The target is a bacterial DUF2892 domain-containing protein.

Target sequence: MNVIPNTVDRVPNHCSSKVNQRIRHQTEENLAHFGNASDAAIEQRLKELDEEWDIERSLEANAATISLIGLGLGAFVNRRFYALPAVVSGFLLQHALQGWCPPMPVMRRLGFRTQPEIEQERYALKAMRGDFDQLSQADSTTGNGRAATSLAATRR

Starting minibinder sequence: NYLVEHTRAAASIPNEQALRLVERRIEVAGEEDEEDVKEQVEAAEFYISFWNSIVDFVVAANQ

Modelled complex:
Amino acid sequence: MNVIPNTVDRVPNHCSSKVNQRIRHQTEENLAHFGNASDAAIEQRLKELDEEWDIERSLEANAATISLIGLGLGAFVNRRFYALPAVVSGFLLQHALQGWCPPMPVMRRLGFRTQPEIEQERYALKAMRGDFDQLSQADSTTGNGRAATSLAATRR
Amino acid sequence: NYLVEHTRAAASIPNEQALRLVERRIEVAGEEDEEDVKEQVEAAEFYISFWNSIVDFVVAANQ
């Protein structure tokens, strides 16, 4: 068992296979929904994906918010509320090191995805729009030309 | 109360994110997904209820 797992797999490694399969199925259905969609509809979905908060950002924001609330209650209501920031900091550290914390199962069932999972949908949509078609048609024989074209295709 | 106002504003962000995820799922889901959608909605209801309870608690603690 890795104490500090890699970034891509750390959250899915701590999830049940059922939850991971549901998230893959949701991604497949999202993509099927856009299978006959116009490029403009795909562009709109790509903007929605840009605005989607991944599970790590959401956990970080939630932890910070609850910690600030706990500090305020501890300062103005009852010192015992300082335990709340302490517990939340412990959960946040566990998540940062291992990719799991107690709130995560609920958030995964709710549909929060990891950044790699969101990126899978993004790049599938970009492929459906034809963003990568130029790479197979490039006449360049230099590695620098192919590298620049490949990078530009991910940025569109 | 300053703490109450900021707690309400802070709770609205996670609630909005949960609703956006559920709304997209319902829009796209087929009939075969009915049980999965129900579980997702239940998780969203729990998550939103949690944040609303924090707001209610802060209001009560500052009366």

Nothing here was measured: all structures and all effects on binding are a model's predictions.

The first variant combines two swaps in the binder, R25Q and G30D. R25, on helix 1, lies against the target's Q26 and forms a salt bridge with its E29, which the loop residue G30 only grazes. The variant is predicted to bind more weakly, and the starting design remains the reference. Glutamine keeps the contact with Q26 but loses the salt bridge, while the new aspartate brings a negative charge near E29. Both changes plausibly suit this acidic spot poorly, though their shares cannot be separated.

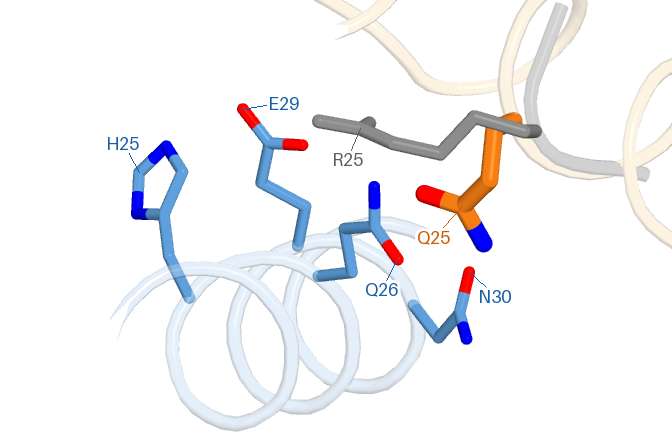
R25Q is shown with target H25, Q26, E29 and N30, the old side chain in gray, the new one in orange and the target's residues in blue. Throughout, dashed lines are the polar contacts of just the one model drawn; some don't hold up in repeat predictions, and the text doesn't count them.

A11V and L21P both fall in the binder's helix 1. A11 has no consistent partner, whereas L21 rests among the target's E52, L110 and F112. Predicted binding is much weaker, and neither swap is kept. Valine also finds no partner, proline touches only target G111, and the binder's Q17 and Y47 lose hold of F112. Proline lacks a backbone hydrogen-bond donor and tends to distort helices, making it the likelier cause.

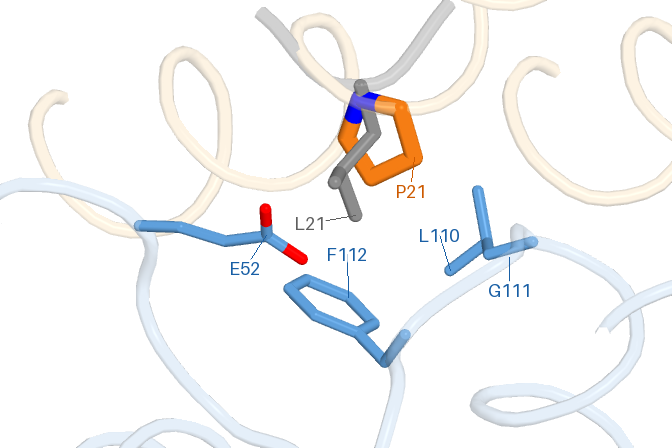
L21P is shown beside target E52, L110, G111 and F112.

On the binder's helix 2, A43I enlarges an alanine that sits against the target's R109 and L110. The variant is predicted to bind about as tightly as the reference, so alanine stays. Isoleucine meets the same two residues. Elsewhere, binder E39 gains a salt bridge with target R109, and binder Y47 loses contact with target M107. The site seems to have room for a larger side chain without rewarding it.

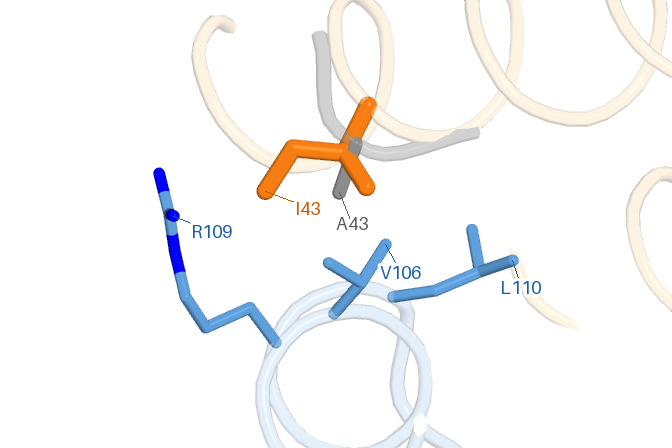
A43I is shown with target V106, R109 and L110.

One helical turn along, Y47V replaces a binder tyrosine that hydrogen-bonds to the target's N62 and leans on its M107, L110 and F112. The model predicts weaker binding, and tyrosine is retained. Valine reaches only L110, and the binder's L21 loses its own contact with that residue. A short, branched side chain probably cannot both cover this hydrophobic patch and reach the polar group beyond it.

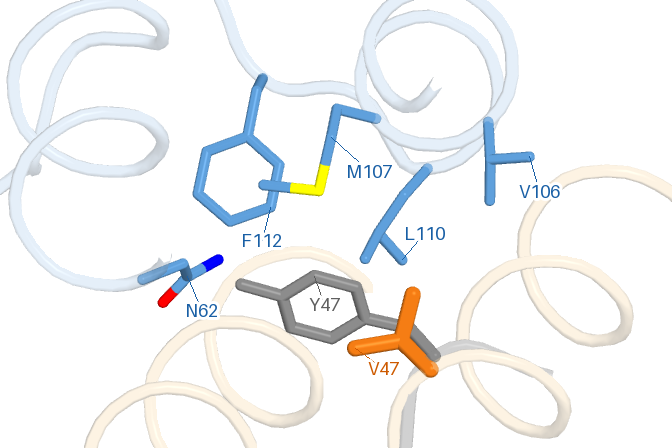
Y47V is shown among target N62, V106, M107, L110 and F112.

The next variant pairs R8K in the binder's helix 1 with E32W in its loop. R8 makes no lasting contact, and E32 lies close to the like-charged E29 of the target. This variant is predicted to bind more tightly and becomes the reference, carrying both swaps forward. Neither new side chain has a steady partner. Relief of repulsion from E29 is a reasonable explanation, but neither swap is tested alone.

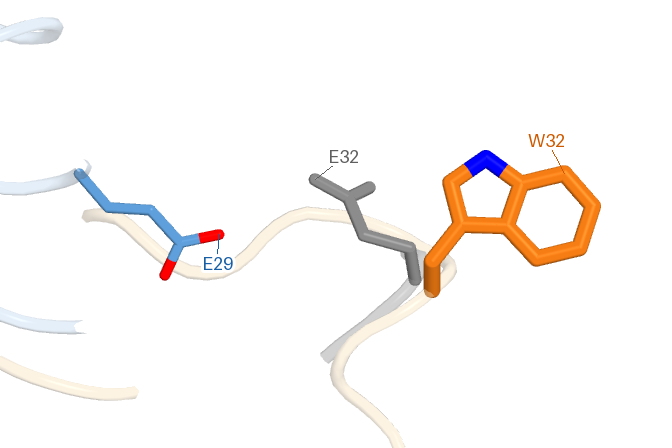
E32W is shown with target E29.

L21P is now made by itself, at a binder position that in this reference contacts the target's L110, G111 and F112. The variant is predicted to bind much more weakly and is set aside. The model cannot place it on the target with confidence, so its contacts are unknown. Proline alone is thus enough for a large predicted loss, presumably because it disturbs helix 1 while removing a well-placed hydrophobic side chain.

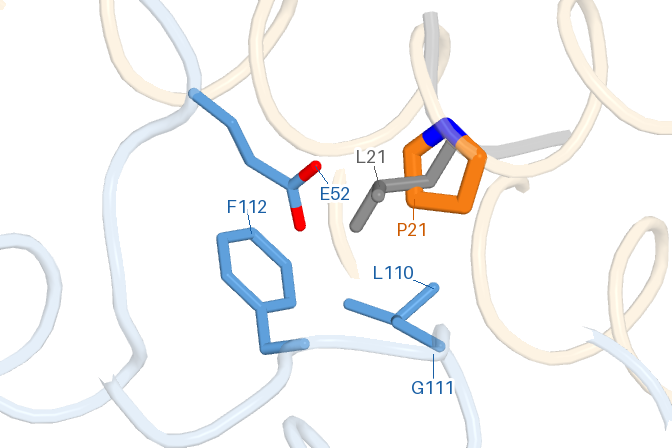
L21P is shown with target E52, L110, G111 and F112.

R24S shortens an arginine on the binder's helix 1 that forms a salt bridge with the target's E48, despite lying near the positive R45. Much weaker binding is predicted, and the reference stands. Serine only brushes R45, and contacts lapse well beyond the swap: binder L21, Y47 and V58 lose target L110, F112 and L73, respectively. Arginine's reach and charge may together help to seat the binder.

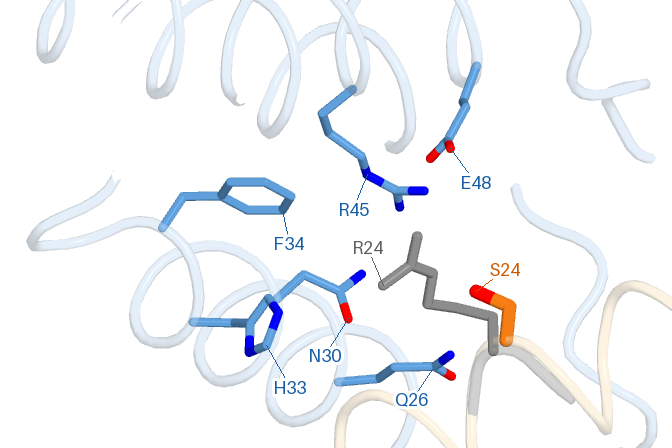
R24S is shown with target Q26, N30, H33, F34, R45 and E48.

A18V and Y47H alter one residue on each binder helix. A18 touches the target's L110, while Y47 spans its N62, M107, L110 and F112. Together the swaps are predicted to weaken binding greatly, and both are dropped. Valine adds a contact with F112, but histidine keeps only L110 and loses the hydrogen bond to N62. Helix 1 appears to shift, as binder Q17 gains hydrogen bonds to the target's backbone and binder L3 leaves target G72 and L73. The loss at position 47 resembles that with Y47V, although crowding at position 18 may also contribute.

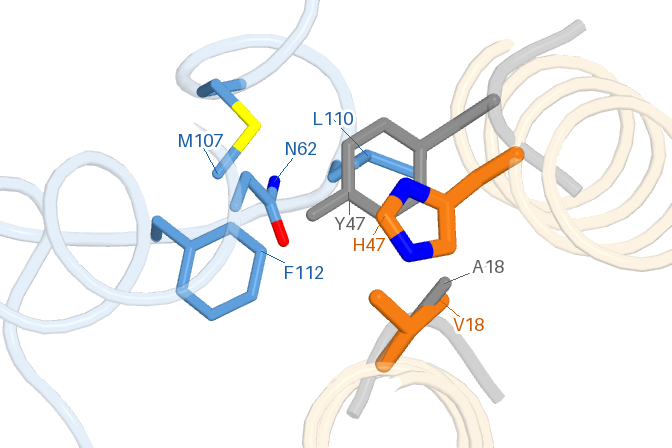
Y47H and A18V are shown with target N62, M107, L110 and F112.

A43L and F50Y both lie on the binder's helix 2, where A43 meets the target's R109 and L110 and F50 meets its I66. The pair is predicted to bind far more weakly and is not adopted. No reliable bound arrangement emerges. Since isoleucine is tolerated at position 43, suspicion falls more on the hydroxyl added beside the hydrophobic I66, but leucine's different shape cannot be excluded.

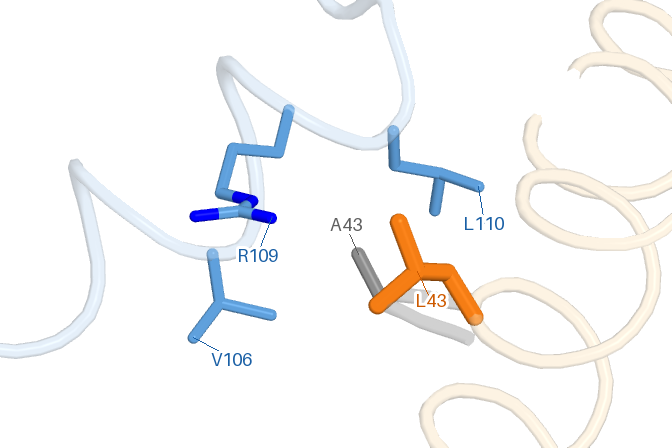
A43L is shown with target V106, R109 and L110.

A18F puts an aromatic ring on the binder's helix 1, in place of the methyl group touching target L110. Predicted binding falls sharply, so alanine is kept. The model finds no convincing placement for this variant. The simplest inference is that there is too little space beside L110 for so large a side chain.

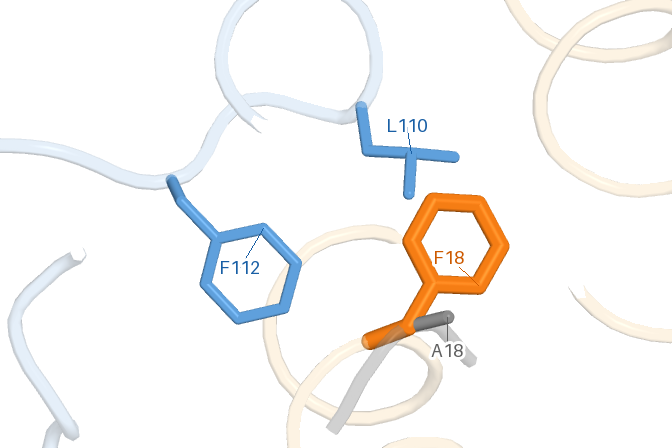
A18F is shown next to target L110 and F112.

Another variant joins T7A with F50Y. The binder's T7, on helix 1, contacts target I69, and its F50 contacts target I66. This combination is predicted to bind much more weakly, leaving the reference unchanged. Alanine has no steady contact, and the nearby binder L3 loses target G72 and L73. The new tyrosine trades I66 for contact and a hydrogen bond with target N62, while binder Y47 loses its own bond to that residue. The two tyrosines may compete for one partner, although T7A could also account for the loss.

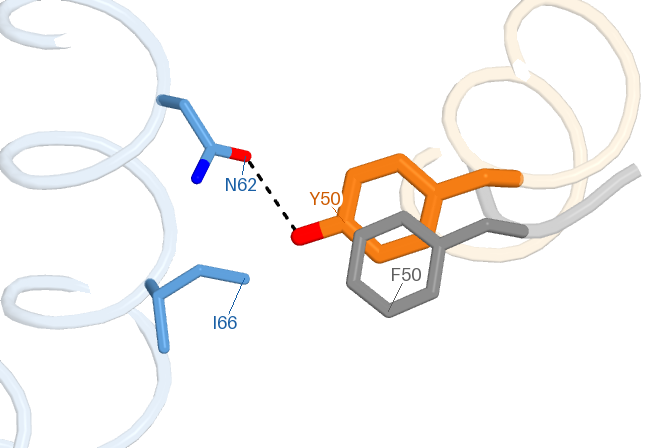
F50Y is shown with target N62 and I66.

R24I and F50R exchange charged and hydrophobic character at two binder sites. R24 pairs with the target's E48 near its R45, and F50 rests on its I66. The prediction is for far weaker binding, and neither swap goes forward. The variant's position on the target is too uncertain to assign contacts. Isoleucine cannot form a salt bridge, and arginine would bring charge to a nonpolar surface, so either could be responsible.

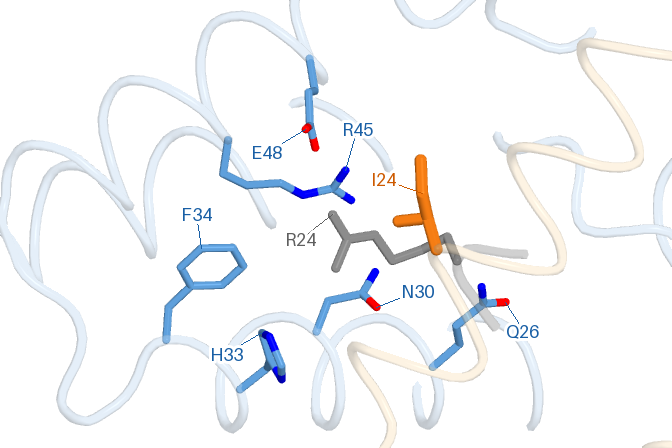
R24I is shown with target Q26, N30, H33, F34, R45 and E48, with the variant overlaid on the reference's pose.

D33L and D36S remove two binder aspartates. D33, in the loop, hydrogen-bonds to the target's H25 close to its acidic E29, and D36, on helix 2, forms a salt bridge with its R22. The variant is predicted to bind much more weakly, and both aspartates stay. Again the model settles on no trustworthy complex. These polar contacts, or the aspartates' role in shaping the turn into helix 2, probably outweigh any repulsion from E29.

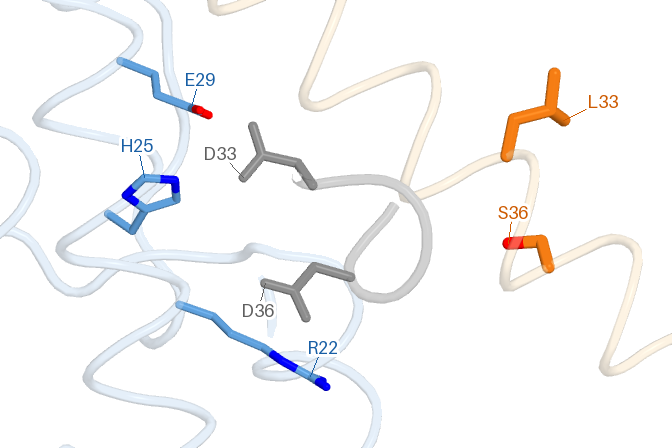
D36S and D33L are shown with target R22, H25 and E29, with the variant superimposed on the reference's pose.

P14L and N62V change two binder residues that hardly reach the target: P14, on helix 1, skims target N62, and the binder's own N62, near the end of helix 2, skims target V77. Tighter binding is predicted, and the variant becomes the new reference with both swaps. Leucine nestles against target A61, N62 and T65, whereas valine makes only glancing contact with target L73 and V77. Binder A10 also gains target T65, and binder W51 a hydrogen bond to target N62, though a few contacts lapse elsewhere. Leucine may both fill a gap and steady helix 1, making it the more likely contributor, but it is not tested alone.

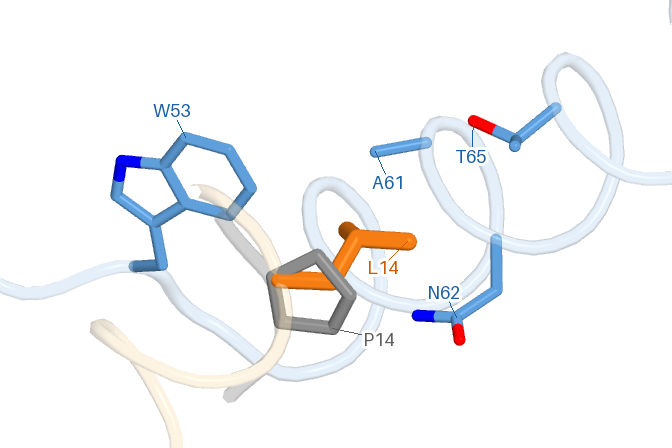
P14L is shown with target W53, A61, N62 and T65.

Near the start of the binder's helix 1, H6F replaces a histidine that has no regular contact with the target. The variant is predicted to bind more tightly and takes over as the reference. Phenylalanine lies against the target's T65, L68 and I69. This single swap accounts for the gain, probably because a nonpolar ring covers a largely hydrophobic stretch of helix that histidine leaves unused.

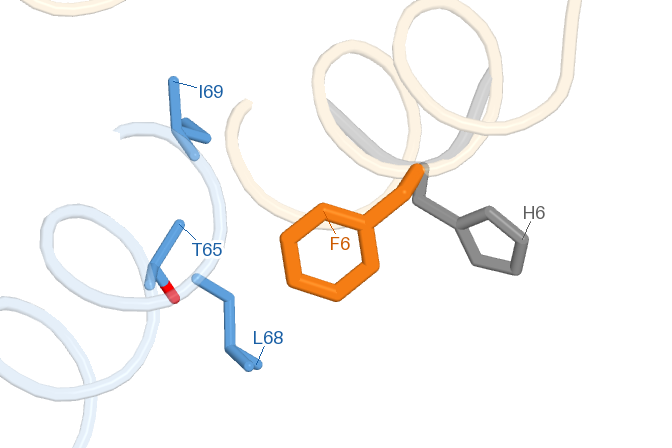
H6F is shown with target T65, L68 and I69.

V28L and F50L place a leucine on each binder helix, where V28 touches the target's H33 and F50 its I66. Predicted binding is essentially unchanged, and the reference is kept. L28 extends to target N30 and F34 as well as H33, while L50 has no steady partner. A gain and a loss may cancel, or both may be minor. Either way, the I66 contact appears dispensable here, which suggests that any harm from tyrosine or arginine at position 50 comes from their polar groups.

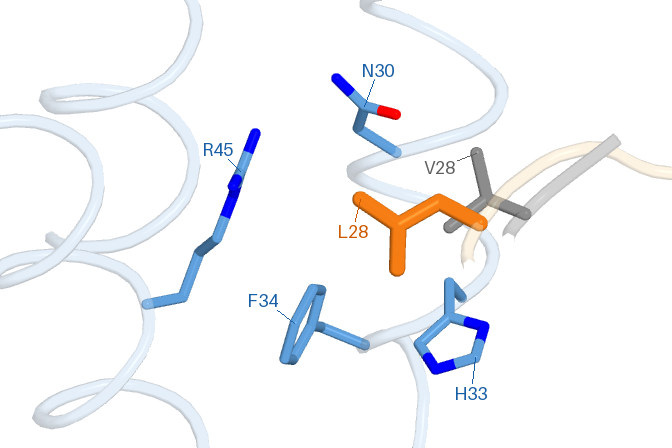
V28L is shown with target N30, H33, F34 and R45.

L21Y and A43F introduce two aromatic residues into the binder. L21 now contacts the target's E52, L110, G111 and F112, and A43 its R109 and L110. The variant is predicted to bind about as well as the reference and is not carried forward. Tyrosine gives up L110 but hydrogen-bonds to target E52 and to the backbone of target W53 and R113, while phenylalanine adds target V106. Both sites evidently accept a ring. The new hydrogen bonds may do little more than replace bonds to water.

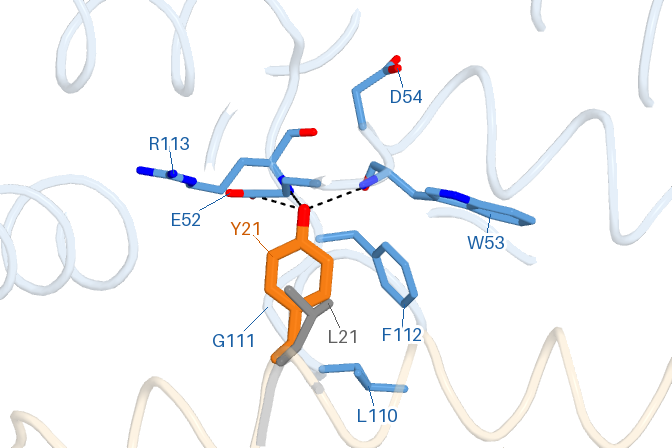
L21Y is shown with target E52, W53, D54, L110, G111, F112 and R113.

I13L and V28A both modify the binder's helix 1, where I13 lies against target W53 and V28 against target H33. No appreciable change in binding is predicted, so the reference holds. Leucine preserves the W53 contact, while alanine loses H33 and only grazes target E29 and N30. Together with V28L, this suggests that side-chain size matters little at position 28.

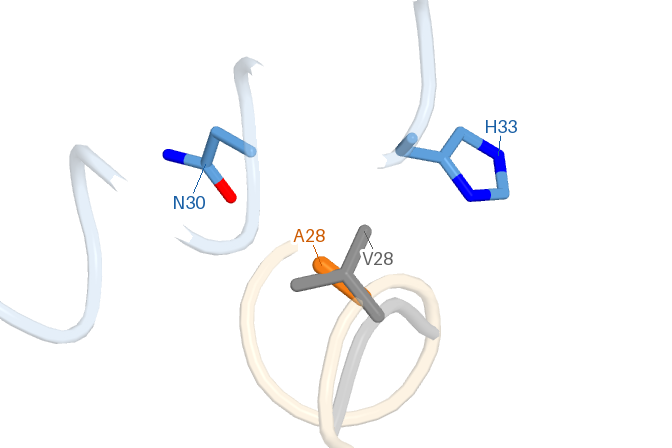
V28A is shown with target N30 and H33.

On the binder's helix 2, E39M replaces a glutamate that forms a salt bridge with the target's R22. The variant is predicted to bind no more tightly or weakly to any real degree, and glutamate is retained. Methionine lies along R22 without pairing with its charge. This nonpolar contact may compensate, or the bridge may be redundant because binder D36 also engages R22.

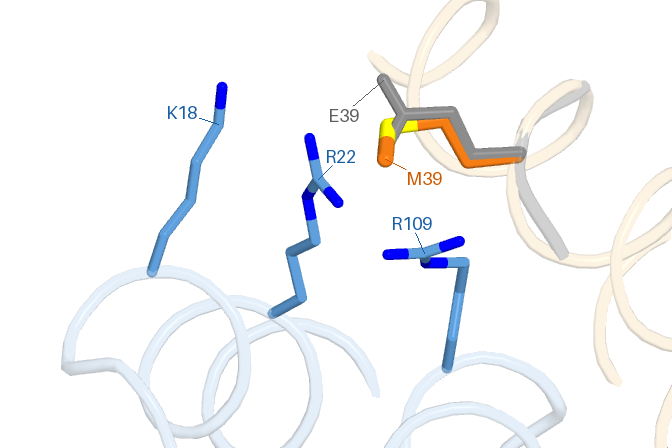
E39M is shown with target K18, R22 and R109.

The best design overall is the reference established by H6F, which also carries R8K, P14L, E32W and N62V. It is predicted to bind much more tightly than the starting design, and its interface is modelled with confidence.

Final minibinder sequence: NYLVEFTKAAASILNEQALRLVERRIEVAGEWDEEDVKEQVEAAEFYISFWNSIVDFVVAAVQ

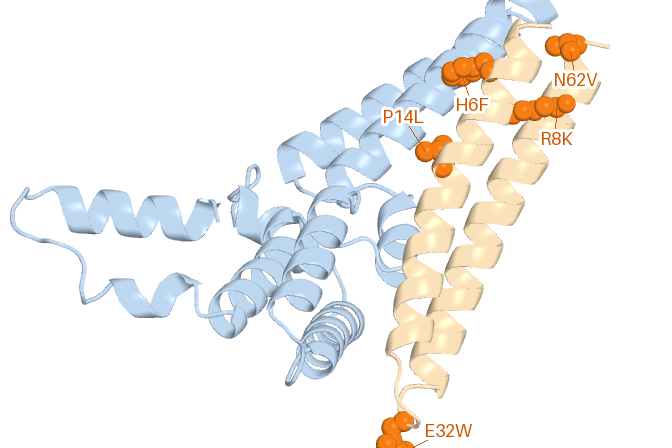
The whole final complex is shown with the target in pale blue, the binder in pale orange and the side chains that differ from the start as orange spheres.

For this target, the predictions favor broad hydrophobic coverage of the helix running from A61 to L73. Binder F6 and L14 extend that coverage alongside L3, T7, F50 and W51, with the clearest evidence for phenylalanine at position 6. Around the target's L110 and F112, they favor a small residue at binder position 18, a large helix-compatible one such as leucine or tyrosine at 21, and tyrosine at 47, whose hydroxyl also reaches target N62.

On the polar side, the predictions favor keeping binder R24 near target E48 and, on evidence from paired swaps only, binder R25 opposite target E29 and binder D33 and D36 beside target H25 and R22. Binder positions 13, 28, 39 and 43 accept some substitutions without predicted gain. The changes to avoid are proline at 21, a bulky ring at 18 and short side chains at 24 or 47, and probably also polar groups at 50 and acidic residues at 30 or 32, near the target's E29.